Scientist: An aspartate on a helix of our target, a CdiI immunity protein domain-containing protein from Pseudomonas, faces the arginines of a nanobody binder.

The target is: MKKEQYANLSRLLGCYFHQDWTKEFLNSNHALEEIVKCEPVSCLRDSVKEIEHLLSQSMTETDYSELMASSLGCYFEPSGENTHYSDWLSKMAIYFKSQQ

The starting binder is: QVQLQESGGGLVQAGGSLRLSCAASGNLSLILRTGWYRQAPGKERELVASISAYGPTRYADSVKGRFTISRDNAKNTVYLQMNSLKPEDTAVYYCAAEDADNTGLSTDLPEGYKYWGQGTQVTVSS

Predicted complex (target, then binder):
């Protein structure tokens, strides 16, 4: 998976789910609330397109972990909140769409 | 607010099949995952199968290979096809939906599901 293909998502993940994200945000939902509060609607819309493309790729949780952590700079691990990457990405897409 | 209505339960002989339906109505735009839970008398509700709004499915180990969850988006209906039924599958089956509400936890535990149907009885005789 190429990083350029997911550029909007990568910028959001790197900015809000950085290596010290837990010092800034109470939990992942708090970070998502800040994203929808602070980011333009066009950024949310473009990120939804990238997330939906990613979800269409029939990836395993291991595949998601490698892409999200290593390529897209995401320091949030969904297992820490008793969820899966696929569900977390789905939640993000649905939540962002509801803000449009 | 979302309403869930189960149907298709009943009495069936071991080895038989049933198909449960869960019709959803209301504001479905935030629904993340819809699933089936079952509860036998004196037991806790347990996950049977669930399906994401984006397609991925999950199954309890006890039903893998026998049960199939599917969705008809045109009818806003989730189905549970139950084949090779066993007496231990006897339970009340509940349809449940989890939404992407920012305050909710995204889990397979019953506590993470916001909307519940009234349940439909499945009884498997030997």
């Amino acid at each position: 998976m190429k990083k350029e293909q997911y550029a909007n998502l990568s910028r959001l993940l790197g900015c809000y789910f950085h290596q010290d994200w837990t010092k800034e945000f109470l939990n992942s939902n708090h970070a998502l609330e800040e994203i929808v509060k602070c980011e333009p609607v066009s950024c949310l819309r473009d990120s939804v397109k990238e997330i939906e493309h990613l979800l269409s790729q029939s990836m395993t949780e291991t595949d998601y972990s490698e892409l999200m952590a290593s390529s897209l700079g995401c320091y949030f691990e969904p297992s820490g909140e008793n969820t899966h990457y696929s569900d977390w990405l789905s939640k993000m897409a649905i939540y962002f769409k509801s803000q449009q | 607010q979302v309403q869930l209505q189960e149907s298709g339960g009943g009495l069936v002989q071991a080895g038989g099949s049933l198909r449960l339906s869960c019709a959803a109505s209301g504001n479905l735009s935030l629904i993340l995952r819809t699933g089936w839970y079952r509860q036998a008398p004196g037991k806790e509700r347990e996950l049977v199968a669930s399906i994401s709004a984006y397609g991925p499915t999950r199954y309890a180990d006890s039903v893998k290979g026998r049960f199939t969850i599917s969705r008809d988006n045109a009818k806003n209906t989730v189905y549970l096809q139950m084949n090779s039924l066993k007496p231990e599958d006897t339970a009340v089956y509940y349809c449940a939906a989890e939404d992407a509400d920012n305050t909710g936890l995204s889990t397979d535990l019953p506590e993470g599901y916001k909307y519940w149907g009234q349940g439909t009885q499945v009884t498997v005789s030997s």

How do they meet?

Colleague: All structures and binding effects here come from computation, not measurement. Numbering is sequential along each chain, not an antibody scheme. That aspartate, target D87, forms salt bridges with binder R33 in CDR1 and R58 in CDR2. Binder L32, Y54 and A100 cover parts of the same helix, between target S90 and I94, while binder N102 in CDR3 reaches target N29, E33 and Y95.

Scientist: The first round makes the binder swaps L30N and N102Y. L30, in CDR1, grazes target I94 and S98, and N102 hydrogen-bonds to target N29, E33 and Y95. What is the consequence for binding?

Colleague: It is predicted to weaken, so the start remains the running best. No reliable pose emerges, leaving neither swap clearly responsible.

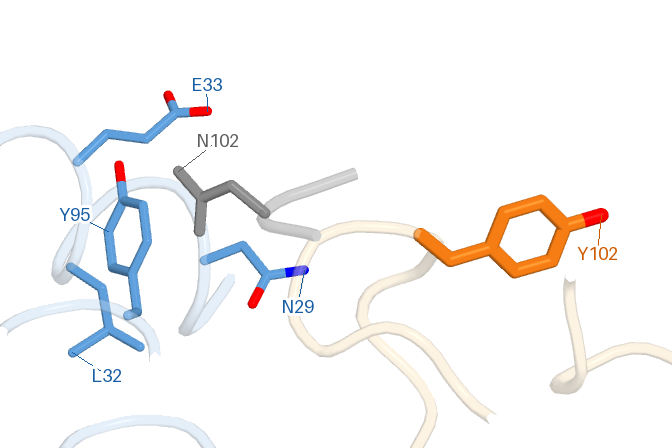
N102Y laid onto the earlier pose, with the old side chain gray, the new one orange, and target N29, L32, E33 and Y95 blue. Dashes in these pictures mark polar contacts in a single prediction; the text follows the consensus of the predictions, so the two can differ.

Scientist: Next, N102Y comes with T34I and R58I. T34, in CDR1, has no steady target contact, while R58 rests on target H84 and pairs with D87. Is this bad news for binding?

Colleague: Yes, very bad news in the prediction, which finds no dependable pose. Isoleucine cannot form a salt bridge, so R58I is a plausible cause, though it is not isolated.

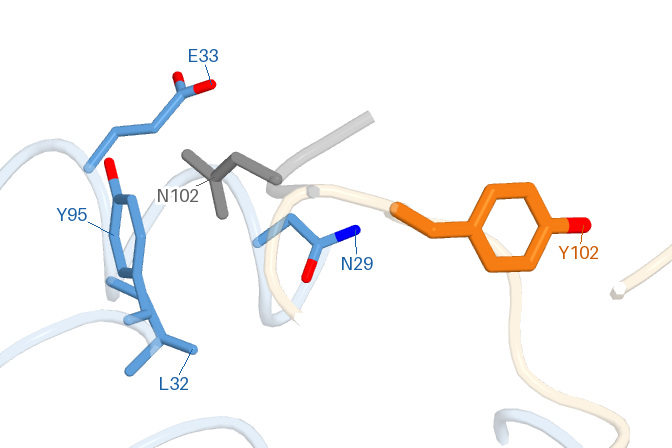
N102Y laid onto the earlier pose, near target N29, L32, E33 and Y95.

Scientist: In CDR3, binder T107 brushes target N82, and binder L109 has no regular partner. Would T107P with L109E compromise the hold?

Colleague: Yes, the expected hold is far weaker. The binder cannot be placed with confidence, so contacts offer no explanation.

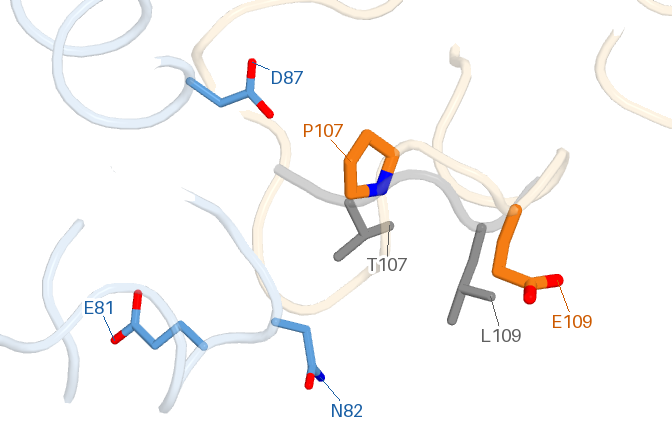
T107P and L109E, with target E81, N82 and D87.

Scientist: L30N, T107V and L109D revisit binder positions with little or no contact. How does that compare with the running best?

Colleague: It is predicted to bind far worse, again without a trustworthy pose. This round and the previous one both replace binder L109 with an acid, which might disturb the loop, but other swaps accompany it each time.

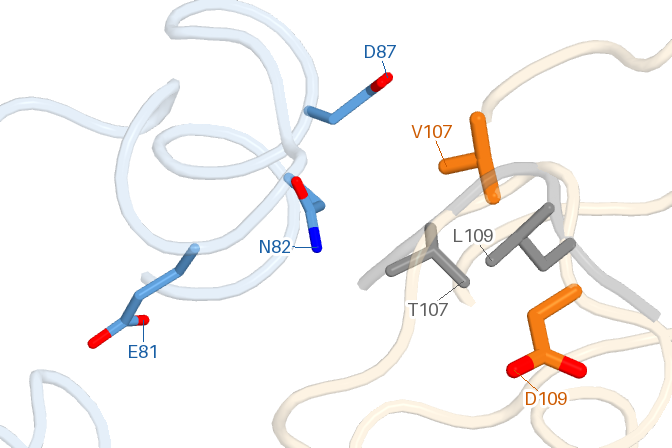
T107V and L109D, with target E81, N82 and D87.

Scientist: Now T34I and N102Y come with P56H in CDR2, where the proline has no steady target contact. What happens to the strength of the complex?

Colleague: The modelled complex strengthens, and all three swaps enter the running best. Binder H56 lies against target L55 and S86, and binder R58 gains a hydrogen bond to target H84. Binder I34 stays unengaged, while Y102 only skims target N29 and K91. The histidine's new packing may outweigh the asparagine's lost hydrogen bonds, though no swap can take sole credit.

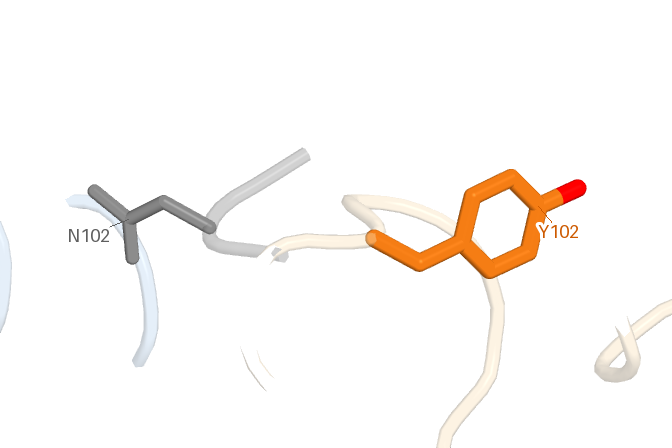
N102Y, with the old binder laid onto the new pose and no target residue close enough to draw.

Scientist: R33K changes a salt-bridge partner of target D87, and Y102R replaces that lightly touching tyrosine. Is the pair an improvement?

Colleague: Predicted binding is about the same, so neither is kept. Binder K33 preserves the bridge, suggesting that another positive side chain can serve. Binder R102 gains a salt bridge to target E33 and a backbone hydrogen bond with N29, and binder H56 bonds to target Y64, all without a clear net benefit.

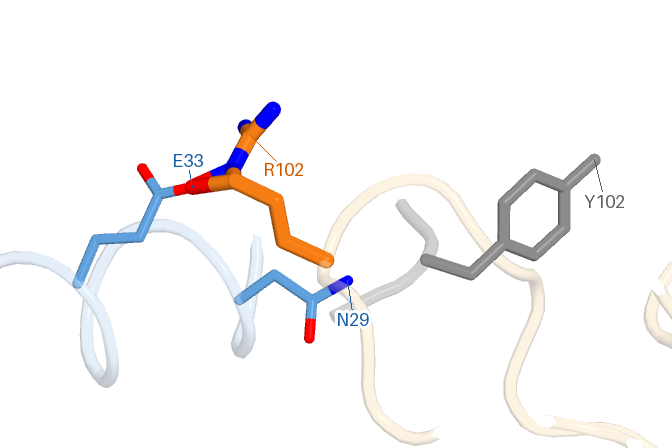
Y102R, with target N29 and E33.

Scientist: Binder L32 sits against target S90, K91 and I94, while binder D101 in CDR3 has no lasting contact. What follows from L32R with D101I?

Colleague: Computed binding becomes much weaker. Binder R32 keeps those neighbours and hydrogen-bonds to the backbone of target D87, and binder I101 meets target Y95. The contacts alone don't explain the drop. A positive charge beside target K91 and nonpolar I94 may be costly, or the loop may need its aspartate.

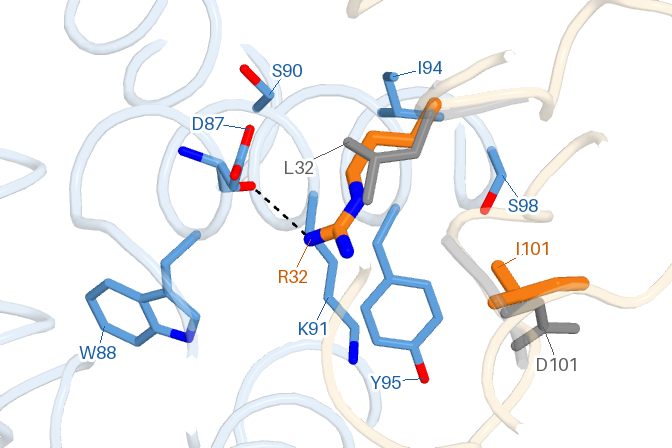
L32R and D101I, with target residues including D87, S90, K91, I94 and Y95.

Scientist: E98L changes a CDR3 glutamate with no steady target contact. Is that bad news?

Colleague: No, it is very good news for predicted binding, and it joins the running best. Binder L98 has no steady contact either. Binder H56 gains a hydrogen bond to the backbone of target L55, and binder Y102 settles against target K91. Meanwhile, binder Y54 and A100 lose packing on target I94 and K91 respectively, and binder R58 loses its hydrogen bond to target H84. The benefit looks indirect, perhaps through how CDR3 is held.

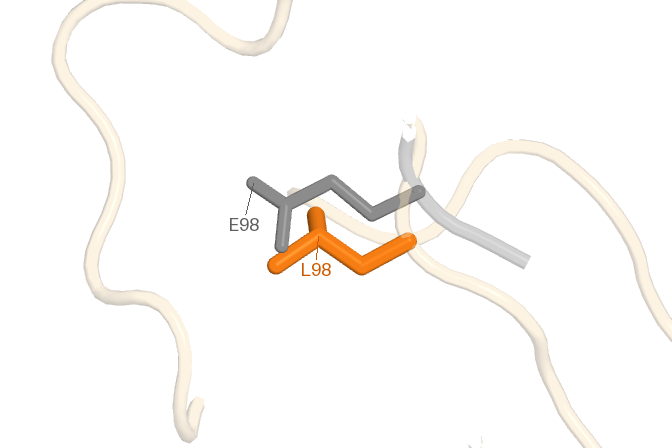
E98L, with no target residue close enough to draw.

Scientist: Binder T107 now touches and hydrogen-bonds to target D87, and binder L30 still grazes target I94 and S98. Would L30Q with T107P loosen the hold?

Colleague: Unlikely; it is predicted to tighten, and both swaps are carried forward. Binder Q30 remains peripheral, P107 fits against target T83, H84 and D87, and binder H56 gains a hydrogen bond to target Y64. Proline may stiffen the loop in a useful shape, although the glutamine could contribute. This also points suspicion at L109E in the earlier proline round.

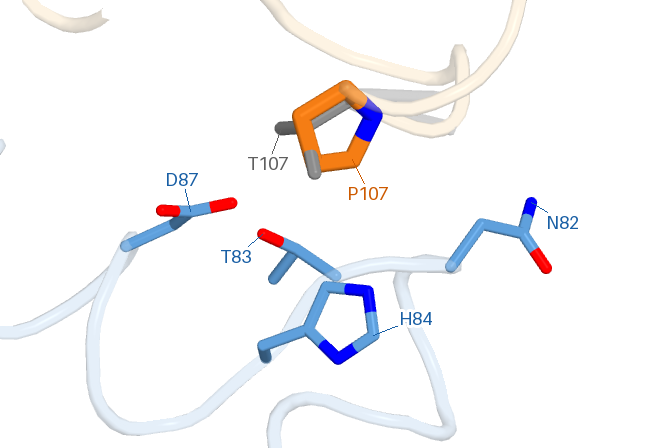
T107P, with target N82, T83, H84 and D87.

Scientist: Take Q30N, H56I and R58I. Binder Q30 is at the rim, H56 engages target L55, Y64 and S86, and binder R58 holds target H84 and D87. How does this compare with the running best?

Colleague: Modelled binding is far worse. Binder N30 and I56 make only glancing contact, I58 makes nothing steady, and Y102 and P107 lose some packing. Isoleucine supplies neither side-chain hydrogen bonds nor charge, which probably suits this polar patch poorly.

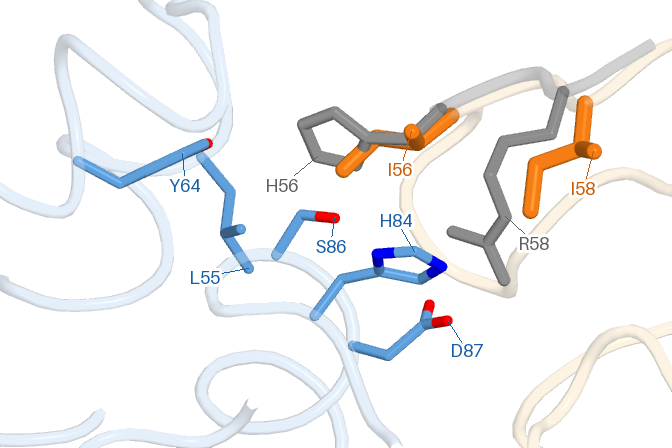
H56I and R58I, with target L55, Y64, H84, S86 and D87.

Scientist: Binder L32 now rests on target D87, S90 and K91, binder R33 bridges to target D87, and binder D108 in CDR3 hydrogen-bonds to target H84. What do L32I, R33H and D108L do to the complex?

Colleague: They greatly weaken it in the prediction. Binder I32 contacts target K91 and I94, binder H33 offers target D87 only a hydrogen bond, and binder L108 merely leans on target H84. Trading a salt bridge for a mostly neutral histidine is one likely cost.

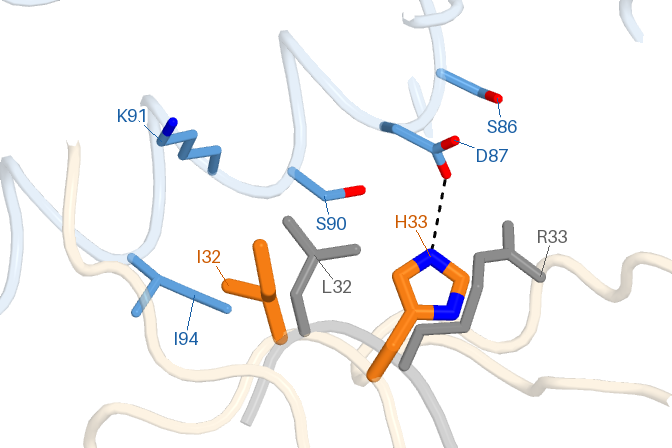
L32I and R33H, with target S86, D87, S90, K91 and I94.

Scientist: Binder S29 in CDR1 brushes target I94. In CDR3, S106 lies on target N82, and binder P107 on target T83, H84 and D87. Are S29G, S106N and P107A an improvement?

Colleague: No, a predicted regression. All three new residues touch only lightly, and binder D108 loses its bond to target H84, while binder L32 and Y102 lose some packing. Adding glycine and removing proline may leave the loops too flexible.

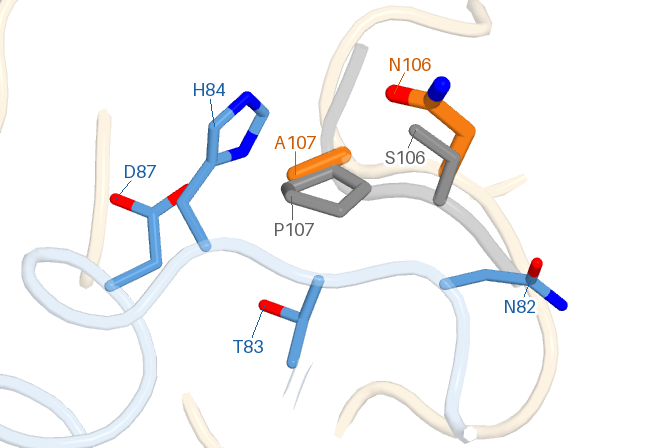
P107A and S106N, with target N82, T83, H84 and D87.

Scientist: What consequence does S106R have alone, replacing the serine against target N82?

Colleague: Binding is expected to weaken. The arginine still meets target N82, but binder Y102 loses its hydrogen bond to target T83 and its packing on K91, and binder L32 comes off target D87. The larger side chain may shift the surrounding interface.

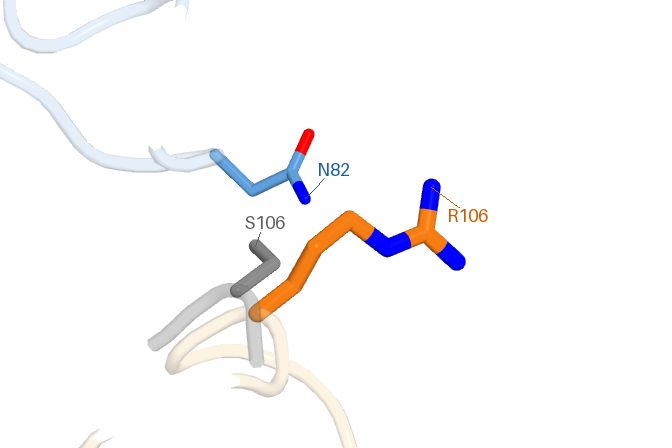
S106R, with target N82.

Scientist: Binder Y54 in CDR2 hydrogen-bonds to target E52 and nestles among L55, S90 and A93, while binder R33 and R58 pair with target D87. Are R33Q, Y54H and R58E bad news?

Colleague: Yes, computed binding is far poorer, with no convincing pose. Removing both positive partners of target D87 and adding a negative charge is a likely reason, though the smaller ring could matter too.

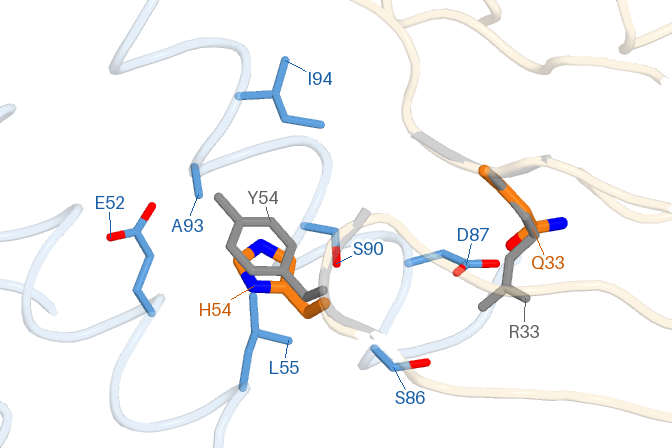
Y54H and R33Q laid onto the earlier pose, with target residues including E52, L55, D87 and S90.

Scientist: Binder Y102 packs against and hydrogen-bonds with target T83 and K91. Binder H56 still engages target L55, Y64 and S86, and binder R58 target H84 and D87. Would H56I, R58E and Y102N compromise the hold?

Colleague: Yes, severely, by prediction. Each replacement makes only faint contact, and binder L32 and Y54 lose some packing. Target D87 probably repels the glutamate, compounding the lost hydrogen bonds.

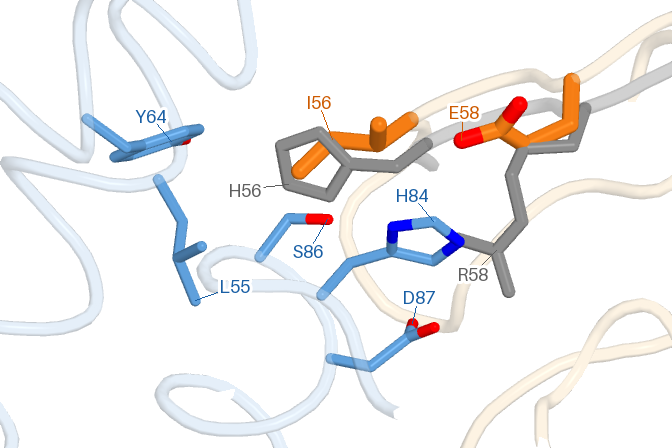
H56I and R58E, with target L55, Y64, H84, S86 and D87.

Scientist: Y54W alone replaces the tyrosine that bonds to target E52 and sits among L55, S90 and A93. Is it an improvement?

Colleague: No, modelled binding declines. Tryptophan keeps that packing and adds target I94, but the hydrogen bond to E52 disappears, as does binder Y102's packing on target K91. The tyrosine's hydroxyl seems more useful than extra ring surface.

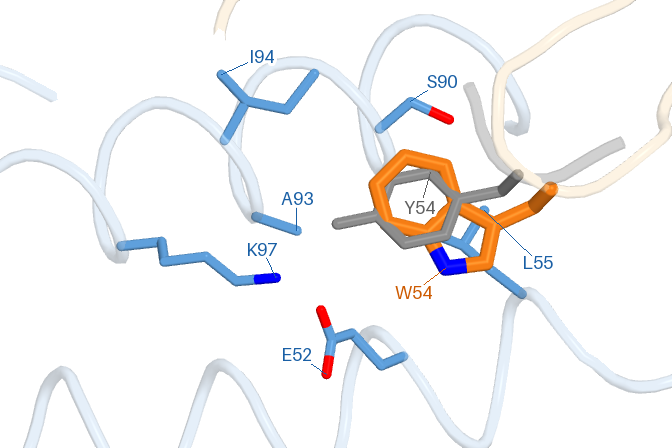
Y54W, with target E52, L55, S90, A93, I94 and K97.

Scientist: Which design comes out best overall?

Colleague: The one carrying L30Q, T34I, P56H, E98L, N102Y and T107P. It is predicted to bind far better than the start, with a confidently modelled interface.

Its sequence is: QVQLQESGGGLVQAGGSLRLSCAASGNLSQILRIGWYRQAPGKERELVASISAYGHTRYADSVKGRFTISRDNAKNTVYLQMNSLKPEDTAVYYCAALDADYTGLSPDLPEGYKYWGQGTQVTVSS

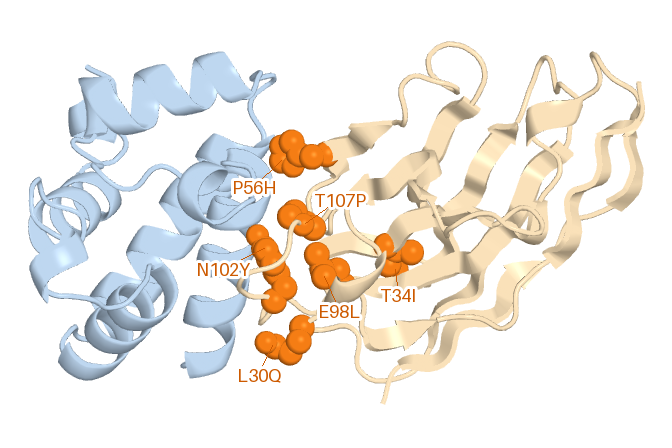
The whole final complex, with the target pale blue, the binder pale orange, and side chains that differ from the start as orange spheres.

Scientist: So what does this target want from a binder?

Colleague: The predictions favor positive side chains at binder 33 and 58 around target D87, with lysine apparently tolerated at 33. They favor leucine at binder 32 against the helix, tyrosine at 54 to bond with target E52, and histidine at binder 56 to engage target L55, Y64 and S86. In the binder's CDR3, a small S106, a rigid P107 and a hydrogen-bonding D108 line the target loop from N82 to H84. Binder 102 seems to accept tyrosine or arginine, and leucine at binder 98 gives the clearest single gain despite lacking steady target contact.

They disfavor tryptophan at binder 54 and arginine at 106. From combined swaps, and so less certainly, they also argue against arginine at binder 32, isoleucine at 56, acids at 109, and taking away either positive partner of target D87.